An aspartate on a helix of the target, a SnoaL-like domain-containing protein from Ktedonobacter, gave this site its character: a charged side chain right beside a stretch of hydrophobic surface. The binder was a nanobody (VHH). All structures and binding effects here were predicted by computation, and none was measured in a laboratory.

Target sequence: MSVAENKKKVLALYKAFNERDLAEIEQVFAESFVDHSTPEQAVGPEGVRTYFAMLYDAIPDLRITIDDLVAEGDRVVIRTSWRGTYAESKEAVYRSMIQIFHVGQGKIQGEWNEGGDLLPKD

Starting nanobody: QVQLQESGGGLVQAGGSLRLSCAASEHSFKVDPAGWFRQAPGKEREFVAAIAWRSGSTYYADSVKGRFTISRDNAKRTQYLQMSSLKPEDTAVYYCAAMVIDVRGGDFKLYFYWGQGTQVTVSS

Backbone model:
Amino acid sequence: MSVAENKKKVLALYKAFNERDLAEIEQVFAESFVDHSTPEQAVGPEGVRTYFAMLYDAIPDLRITIDDLVAEGDRVVIRTSWRGTYAESKEAVYRSMIQIFHVGQGKIQGEWNEGGDLLPKD
Amino acid sequence: QVQLQESGGGLVQAGGSLRLSCAASEHSFKVDPAGWFRQAPGKEREFVAAIAWRSGSTYYADSVKGRFTISRDNAKRTQYLQMSSLKPEDTAVYYCAAMVIDVRGGDFKLYFYWGQGTQVTVSS
């Protein structure tokens, strides 16, 4: 796969997230997909679909914007902004993420991610 | 510290039933148990079932659809996994999971909490 095709795959993924197109989200991820930064998540598209369905339930108006995108070889790196309203409290929420996708054989094979809130836990 | 506590595992013959329960042990921090995962020896942890907090919508892995039912008691903040028509392939450690969204300061952060697991063994 070319770098341009890998970029298109990741762009299509975030379009699908924002449109709530769960079928497309499942088609983008390989059956062997692993989120290496969330080892507790189930392997493959089922885990991804369920994770985002739960997230949409908690933050129904969640939208993700791509702020930067860089690709080389079989890696696509993005920086994203996540915004929404937490349904339980009605509080506006925001997070920033950096994600590295491994794209192979036309599907997302793996992911590493960093980001989130900097507040102390205790 | 938040801890999830699973119960209800054990040994059962094929075709039998078990009901698993999960509740948070810490009351000072809201944790809503949201799902179940399982791990058989030598295999990857796999998704079993989940229930959405607000809508009550349920989600199941294909391997358990029609046999397992997830439910919750919001007053007790407890979720249940009713397992029926059990097969030897269902033998695994079952882990309760919770997804917690911390929204302090206008940012949000996702945490995943896991229990220690409960063994389910299905004999043929």
């Amino acid at each position: 796969m070319s770098v341009a095709e890998n970029k298109k795959k990741v762009l299509a993924l975030y379009k699908a997230f924002n449109e709530r197109d769960l079928a497309e989200i499942e088609q983008v991820f390989a059956e062997s997909f692993v989120d290496h930064s969330t080892p507790e998540q189930a392997v493959g598209p089922e885990g991804v679909r369920t994770y985002f369905a739960m997230l949409y339930d908690a933050i129904p108006d969640l939208r993700i914007t791509i702020d930067d995108l860089v690709a080389e070889g079989d890696r696509v790196v993005i920086r994203t902004s996540w915004r929404g309203t937490y349904a339980e409290s009605k509080e506006a929420v925001y997070r920033s993420m950096i994600q590295i996708f491994h794209v192979g054989q036309g599907k997302i094979q793996g992911e590493w991610n960093e980001g989130g809130d900097l507040l102390p836990k205790d | 510290q938040v801890q999830l506590q699973e119960s209800g595992g054990g040994l059962v013959q094929a075709g039998g039933s078990l009901r698993l329960s999960c509740a948070a042990s810490e009351h000072s921090f809201k944790v809503d148990p949201a799902g179940w995962f399982r791990q058989a020896p030598g295999k990857e942890r796999e998704f079993v079932a989940a229930i959405a907090w607000r809508s009550g919508s349920t989600y199941y892995a294909d391997s358990v659809k029609g046999r397992f039912t997830i439910s919750r008691d919001n007053a007790k903040r407890t979720q249940y996994l009713q397992m029926s028509s059990l097969k030897p392939e269902d033998t695994a450690v079952y882990y309760c999971a919770a997804m917690v969204i911390d929204v302090r300061g206008g940012d949000f952060k996702l945490y995943f909490y896991w229990g220690q697991g409960t063994q389910v063994t299905v004999s043929s």

Numbering is sequential along each chain and follows no antibody scheme. At the start, the binder's CDR2 gathered around that aspartate, Asp57. CDR3 covered target Tyr51, Met54, Leu55 and Ile59 and made backbone hydrogen bonds to the strand at target Tyr94. Each variant was built on the current lead, initially the starting design, and compared with it.

Changing Met99 to Phe in CDR3 was predicted to impair binding. The methionine had rested against target Tyr51 and Met54. An aromatic ring looks reasonable beside those residues, but the variant could not be placed reliably, so the contacts offered no explanation. It was dropped.

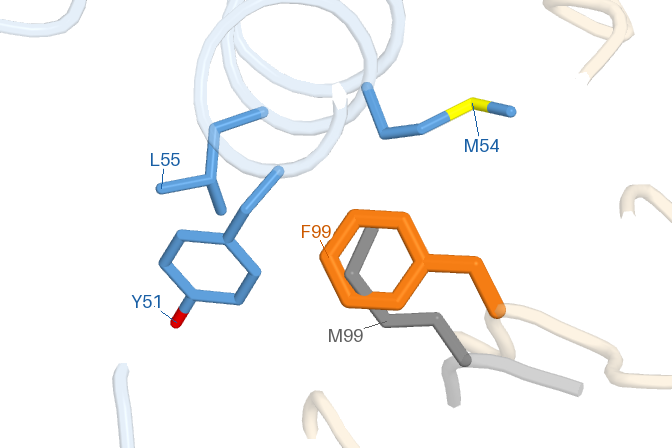
Binder Met99 to Phe beside target Tyr51, Met54 and Leu55, with the old side chain gray, the new one orange and target residues blue. Throughout, dashed lines are the polar contacts of just the one model drawn; the text goes by what most predictions agree on, which may be fewer bonds.

With Asp102 to Leu, Asp107 to Leu and Leu110 to Pro, all in CDR3, the nanobody was less likely to bind, by the model. Leu110 had lain against target Tyr51 and Leu55, Asp107 had grazed target Tyr94, and Asp102 had no stable partner. No dependable pose emerged. Removing two charges while restricting the backbone may have altered the loop, and the starting design stayed.

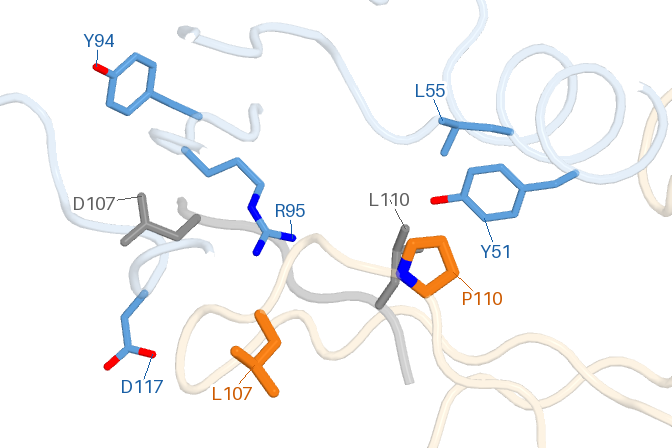
Binder Leu110 to Pro and Asp107 to Leu, with target Tyr51, Leu55, Tyr94, Arg95 and Asp117.

Ser55 to Lys and Tyr59 to Phe in CDR2, with Gly106 to Glu in CDR3, gave a large predicted loss. Ser55 had hydrogen-bonded to target Asp57, Tyr59 had touched target Ala53, and the Gly106 backbone had bonded to target Glu91 and Tyr94. The new binding mode was uncertain. Lysine may have been too long to replace serine's bond, or glutamate may have been repelled by Glu91. None was kept.

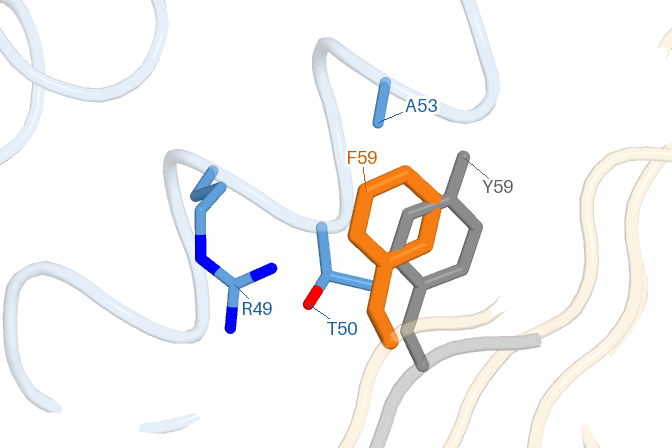
Binder Tyr59 to Phe, with target Arg49, Thr50 and Ala53.

On its own, Val103 to Ile in CDR3 was predicted to be neutral. Valine had contacted target Tyr86, Glu91 and Val93, and isoleucine kept Tyr86 and Val93. Contacts from binder Trp53 to target Ala58 and from binder Met99 to target Tyr51 also lapsed. The extra carbon brought no net benefit, so the current lead stood.

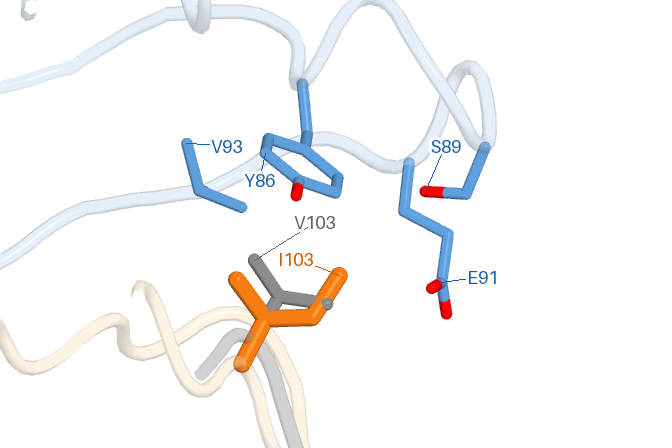
Binder Val103 to Ile, with target Tyr86, Ser89, Glu91 and Val93.

When Asp102 to Leu, Val103 to Ile and Lys109 to Gln were combined in CDR3, the modelled interaction got stronger. Leu102 had no stable partner, and Ile103 met the same residues as valine. Lys109 had brushed target Asp117, whereas glutamine lightly touched Gly116, Asp117 and Leu118. Binder framework residue Phe47 also reached target Gly47. These small shifts did not clearly explain the gain, but all three substitutions entered the current lead.

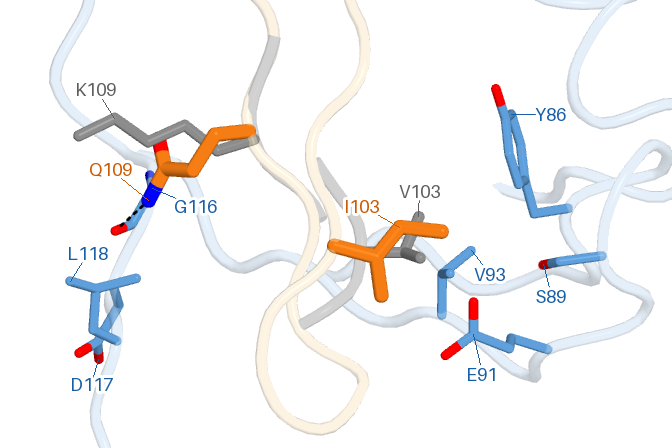
Binder Val103 to Ile and Lys109 to Gln, with target Tyr86, Glu91, Val93 and Gly116 through Leu118.

Ala52 to Ser and Arg54 to Leu in CDR2, plus Arg104 to Thr in CDR3, were predicted to be strongly deleterious and were discarded. Ala52 and Arg54 had both leaned on target Asp57, with Arg54 adding a backbone hydrogen bond and reaching target Ala87. Arg104 had no consistent contact. The complex could not be modelled confidently, though losing two positive charges against an acidic target was a plausible cost.

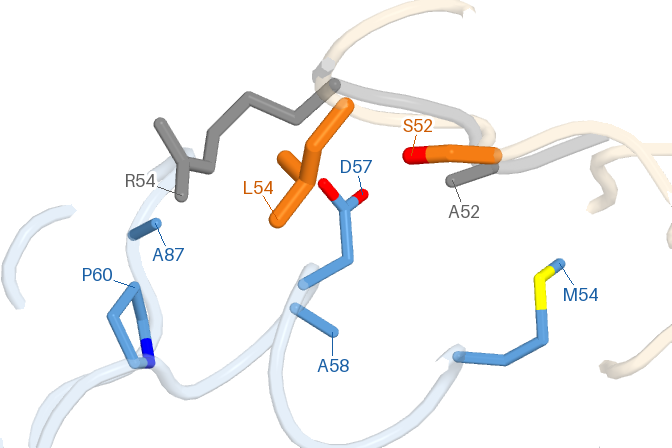
Binder Arg54 to Leu and Ala52 to Ser, laid onto the earlier design's pose, with target Met54, Asp57, Ala58 and Ala87.

Phe108 to Tyr in CDR3 made the nanobody far less likely to bind, by the model. The phenylalanine had sat among target Ile59, Val93, Tyr94 and Arg95. Tyrosine adds only a hydroxyl, but burying one takes room and a hydrogen-bond partner, which this largely hydrophobic spot may have lacked. Without a trustworthy pose, that remained an inference. Phe108 stayed.

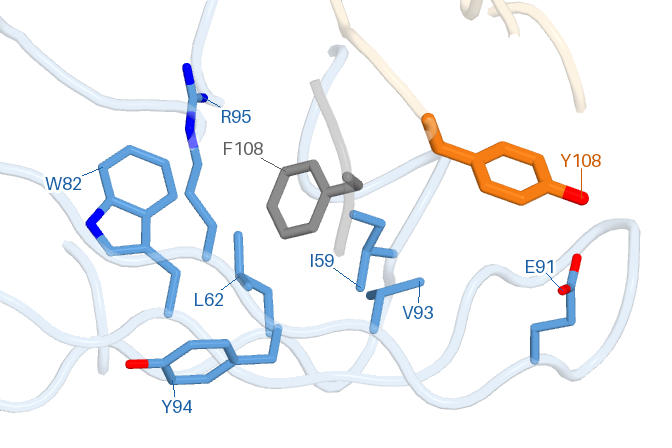
Binder Phe108 to Tyr, laid onto the earlier design's pose, with target Ile59, Leu62, Trp82 and Val93 through Arg95.

Met99 to Phe, now made on the current lead, was predicted to improve binding and was kept. Here methionine had touched only target Met54, while phenylalanine spanned Tyr51 and Met54. Binder Trp114 gained a contact with target Val43, and binder Trp53 lost a backbone bond to target Asp57. The same substitution had been unfavorable in the starting design, so the intervening CDR3 changes presumably helped accommodate the ring.

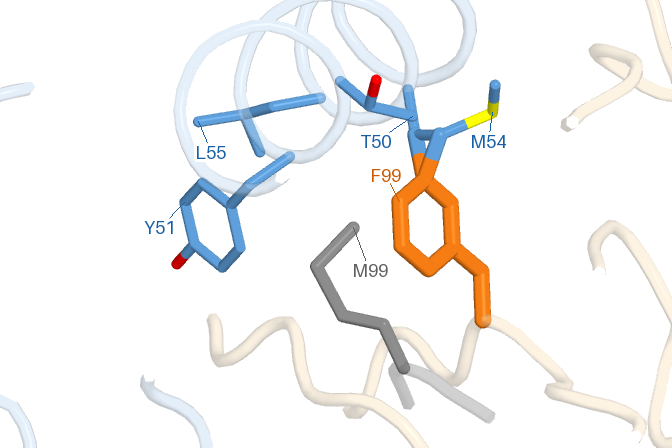
Binder Met99 to Phe, with target Thr50, Tyr51, Met54 and Leu55.

After Trp53 to Ser in CDR2, the modelled interaction got much weaker. The tryptophan had only skimmed target Asp57, so direct contacts did not account for the drop, and the variant had no reliable placement. The large ring may have supported the loops in this particular background, and it was retained.

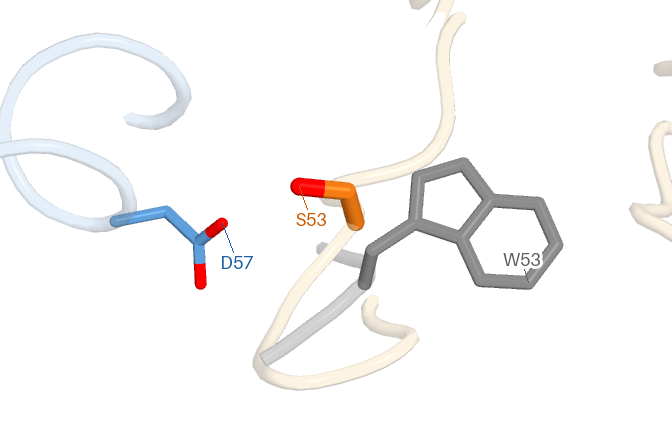
Binder Trp53 to Ser, with target Asp57.

Pairing Ala52 to Val in CDR2 with Leu110 to Pro in CDR3 produced a predicted gain, and both were carried forward. Proline kept leucine's contacts with target Tyr51 and Leu55 and added Arg95, while valine kept target Asp57 but lost Met54. Binder Arg45, Tyr59 and Phe99 newly reached target Glu40, Arg49 and Leu55, respectively, although binder Ser55 lost a hydrogen bond to Asp57. Proline may have stiffened the loop usefully, but its earlier appearance in a losing combination suggested that context mattered.

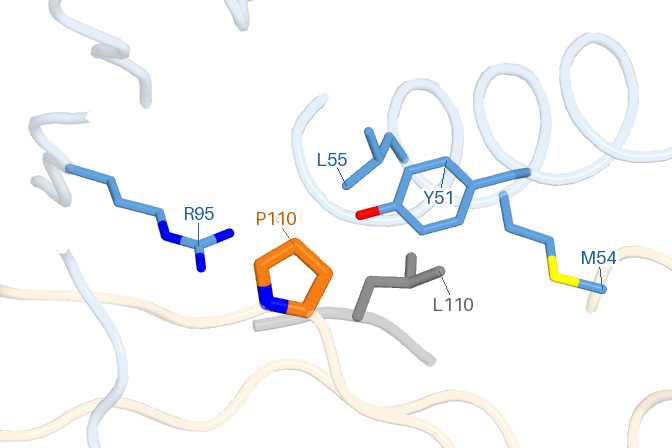
Binder Leu110 to Pro, with target Tyr51, Met54, Leu55 and Arg95.

Pro33 to Ala in CDR1, with Val52 to Leu and Trp53 to Ser in CDR2, was predicted to be beneficial, and this variant became the current lead. Ala33 met target Met54, where proline had made no lasting contact. Leu52 extended valine's reach from target Asp57 to Ala53 and Met54. Binder Asp32 now lay against target Ala58 and Tyr86 and hydrogen-bonded to the tyrosine. Ser53 remained marginal, so the new packing around it may have made the tryptophan dispensable.

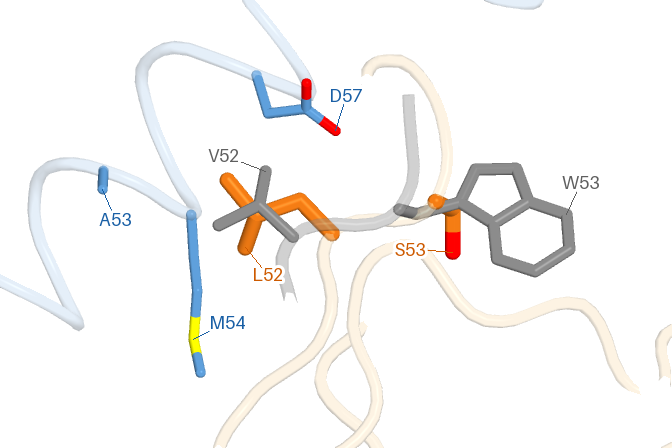
Binder Val52 to Leu and Trp53 to Ser, with target Ala53, Met54 and Asp57.

Asp32 to Phe, Arg54 to Asn and Gly106 to Tyr, one in each CDR, were predicted to impair binding severely. Phe32 touched more of the target but could not make aspartate's hydrogen bond to Tyr86. Asn54 lost the backbone bond to target Asp57 and the contact with Ala87, and binder Ser55 lost its bonds to Asp57 too. Tyr106 preserved the backbone pairing with target Tyr94. Added packing apparently could not repay the lost polar contacts, and the variant was dropped.

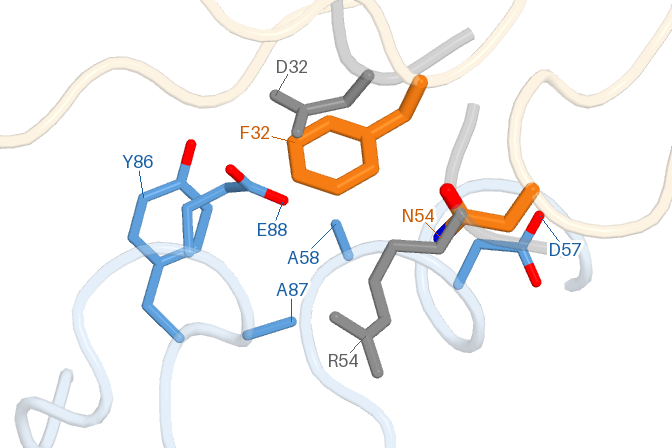
Binder Asp32 to Phe and Arg54 to Asn, with target Asp57, Ala58, Tyr86, Ala87 and Glu88.

Ile101 to Leu and Gln109 to Lys in CDR3 left predicted binding about the same. Leu101 held target Ile59 and Tyr86 but let go of Ala58. Gln109 had by now engaged target Arg95, Leu118 and Leu119, bonding to the Leu118 backbone, and lysine kept only the packing against Leu118. New contacts, including binder Leu102 with target Pro120, may have compensated. The current lead was unchanged.

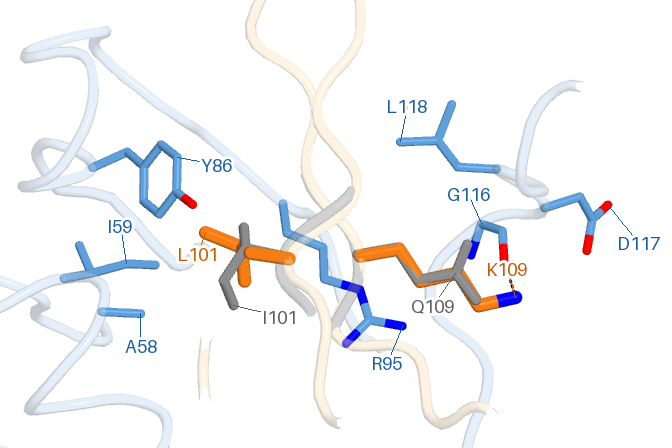
Binder Gln109 to Lys and Ile101 to Leu, with target Ala58, Ile59, Tyr86, Arg95 and Leu118.

For Asp32 to Met in CDR1 and Leu52 to His in CDR2, the result was a large predicted loss. No convincing pose was found. Methionine could not be expected to replace aspartate's bond to target Tyr86, and a polar histidine ring may have fitted poorly where leucine had met target Ala53, Met54 and Asp57. Either could have been responsible, and neither was kept.

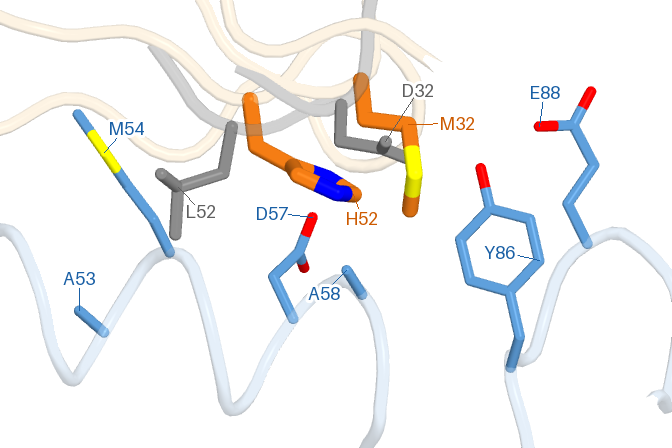
Binder Asp32 to Met and Leu52 to His, laid onto the earlier design's pose, with target Ala53, Met54, Asp57, Ala58 and Tyr86.

With Gly106 to Trp, Phe112 to Gln and Tyr113 to Ile in CDR3, the modelled interaction got weaker. Trp106 maintained the backbone bond to target Tyr94. Phe112 had covered target Tyr51 and Met54, whereas glutamine touched Gln41 instead, and Ile113 lost tyrosine's faint contact with target Pro120. Binder Gln109 also lost its bond to target Leu118. Uncovering the hydrophobic helix face probably contributed, and the variant was set aside.

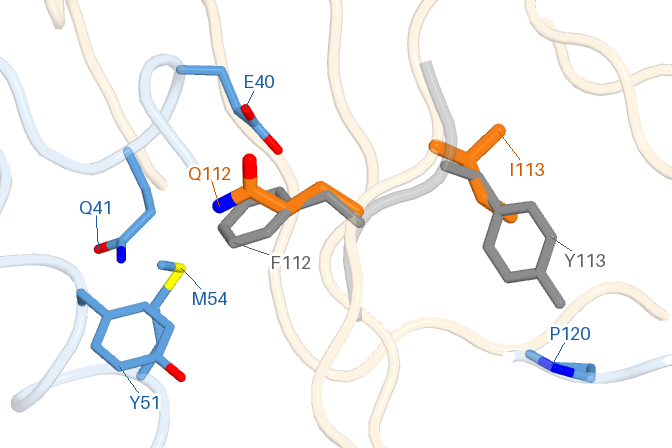
Binder Phe112 to Gln and Tyr113 to Ile, with target Glu40, Gln41, Tyr51, Met54 and Pro120.

A CDR2 variant carrying Ala50 to Ile, Leu52 to Ile and Arg54 to Leu was much less likely to bind, by the model. Ile50 firmed up a marginal contact with target Met54, but Ile52 lost target Ala53. Leu54 still touched target Asp57, though without the backbone bond or the reach to Ala87. Binder Tyr59, Phe99 and Pro110 also shed contacts, suggesting that the nanobody sat differently against the helix. The current lead stayed.

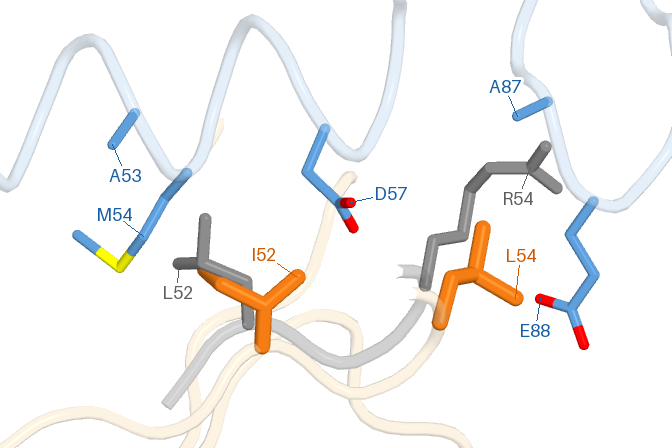
Binder Leu52 to Ile and Arg54 to Leu, with target Ala53, Met54, Asp57, Ala87 and Glu88.

Ala34 to Leu in CDR1 was predicted to be neutral and was not adopted. Neither side chain made a persistent contact with the target, which fitted that result. Binder Arg54 gained a hydrogen bond to the target Asp57 backbone, without evident benefit.

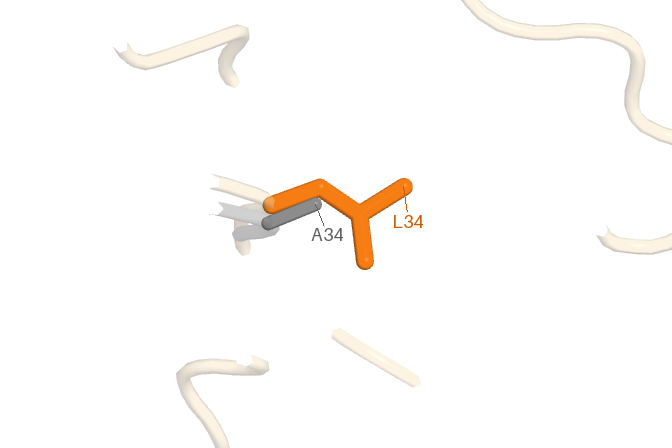
Binder Ala34 to Leu, with no target residue close enough to be drawn.

Changing Tyr111 to Arg in CDR3 left the modelled interaction essentially unchanged, and tyrosine was retained. It had rested on target Leu119, while arginine only brushed Pro120 and Lys121, and binder Gln109 lost its contact with target Arg95. This edge of the interface seemed tolerant.

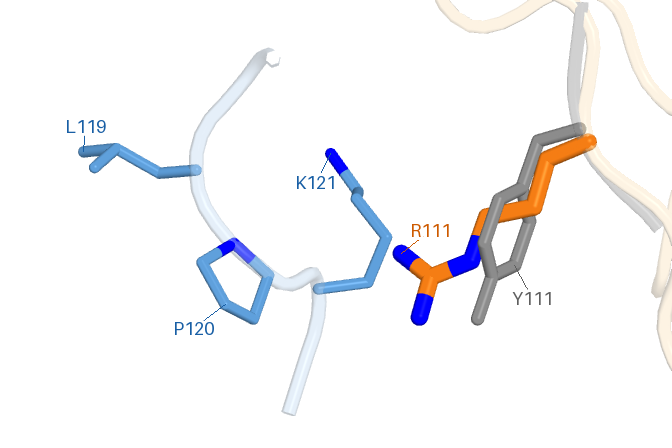
Binder Tyr111 to Arg, with target Leu119, Pro120 and Lys121.

The best design overall carried Pro33 to Ala, Ala52 to Leu, Trp53 to Ser, Met99 to Phe, Asp102 to Leu, Val103 to Ile, Lys109 to Gln and Leu110 to Pro. By the model, it was far more likely to bind than the starting nanobody, and its interface was predicted with confidence.

Final sequence: QVQLQESGGGLVQAGGSLRLSCAASEHSFKVDAAGWFRQAPGKEREFVAAILSRSGSTYYADSVKGRFTISRDNAKRTQYLQMSSLKPEDTAVYYCAAFVILIRGGDFQPYFYWGQGTQVTVSS

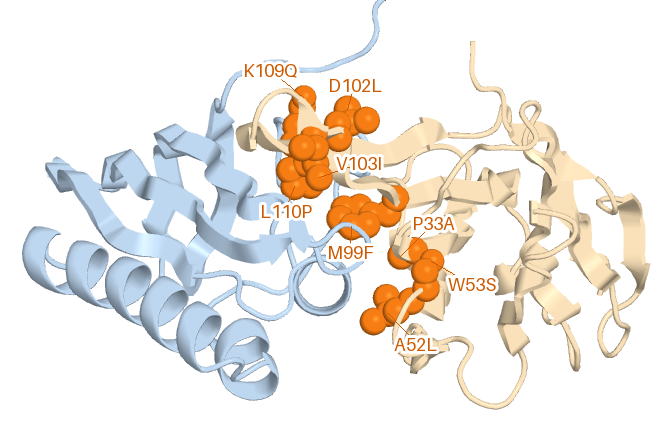
The whole final complex, with the target pale blue, the binder pale orange and side chains that differ from the start as orange spheres.

Against this target, the predictions favored hydrophobic cover for the helix face at Tyr51, Met54 and Leu55, supplied by binder Phe99, Pro110 and Phe112 with Ala33 and Leu52 alongside. They favored phenylalanine at binder position 108, among target Ile59, Leu62, Trp82 and Val93, and aliphatic side chains at binder positions 101 and 103 near target Tyr86. Hydrogen bonds framed this packing: binder Arg54 and Ser55 to target Asp57, binder Asp32 to target Tyr86, and the backbones of binder Gly106 and Phe108 to target Tyr94. Binder positions 34 and 111 were more forgiving.

The clearest thing to avoid was a hydroxyl on binder Phe108. The predictions also disfavored every variant that replaced binder Asp32, Arg54, Ser55, Gly106 or Phe112, or put Ser, His or Ile at position 52, although those changes only came in combinations. Phe99, Pro110 and Ser53 each appeared in a predicted loss before joining a predicted gain, so a rejected substitution can be worth revisiting once its neighbors have changed.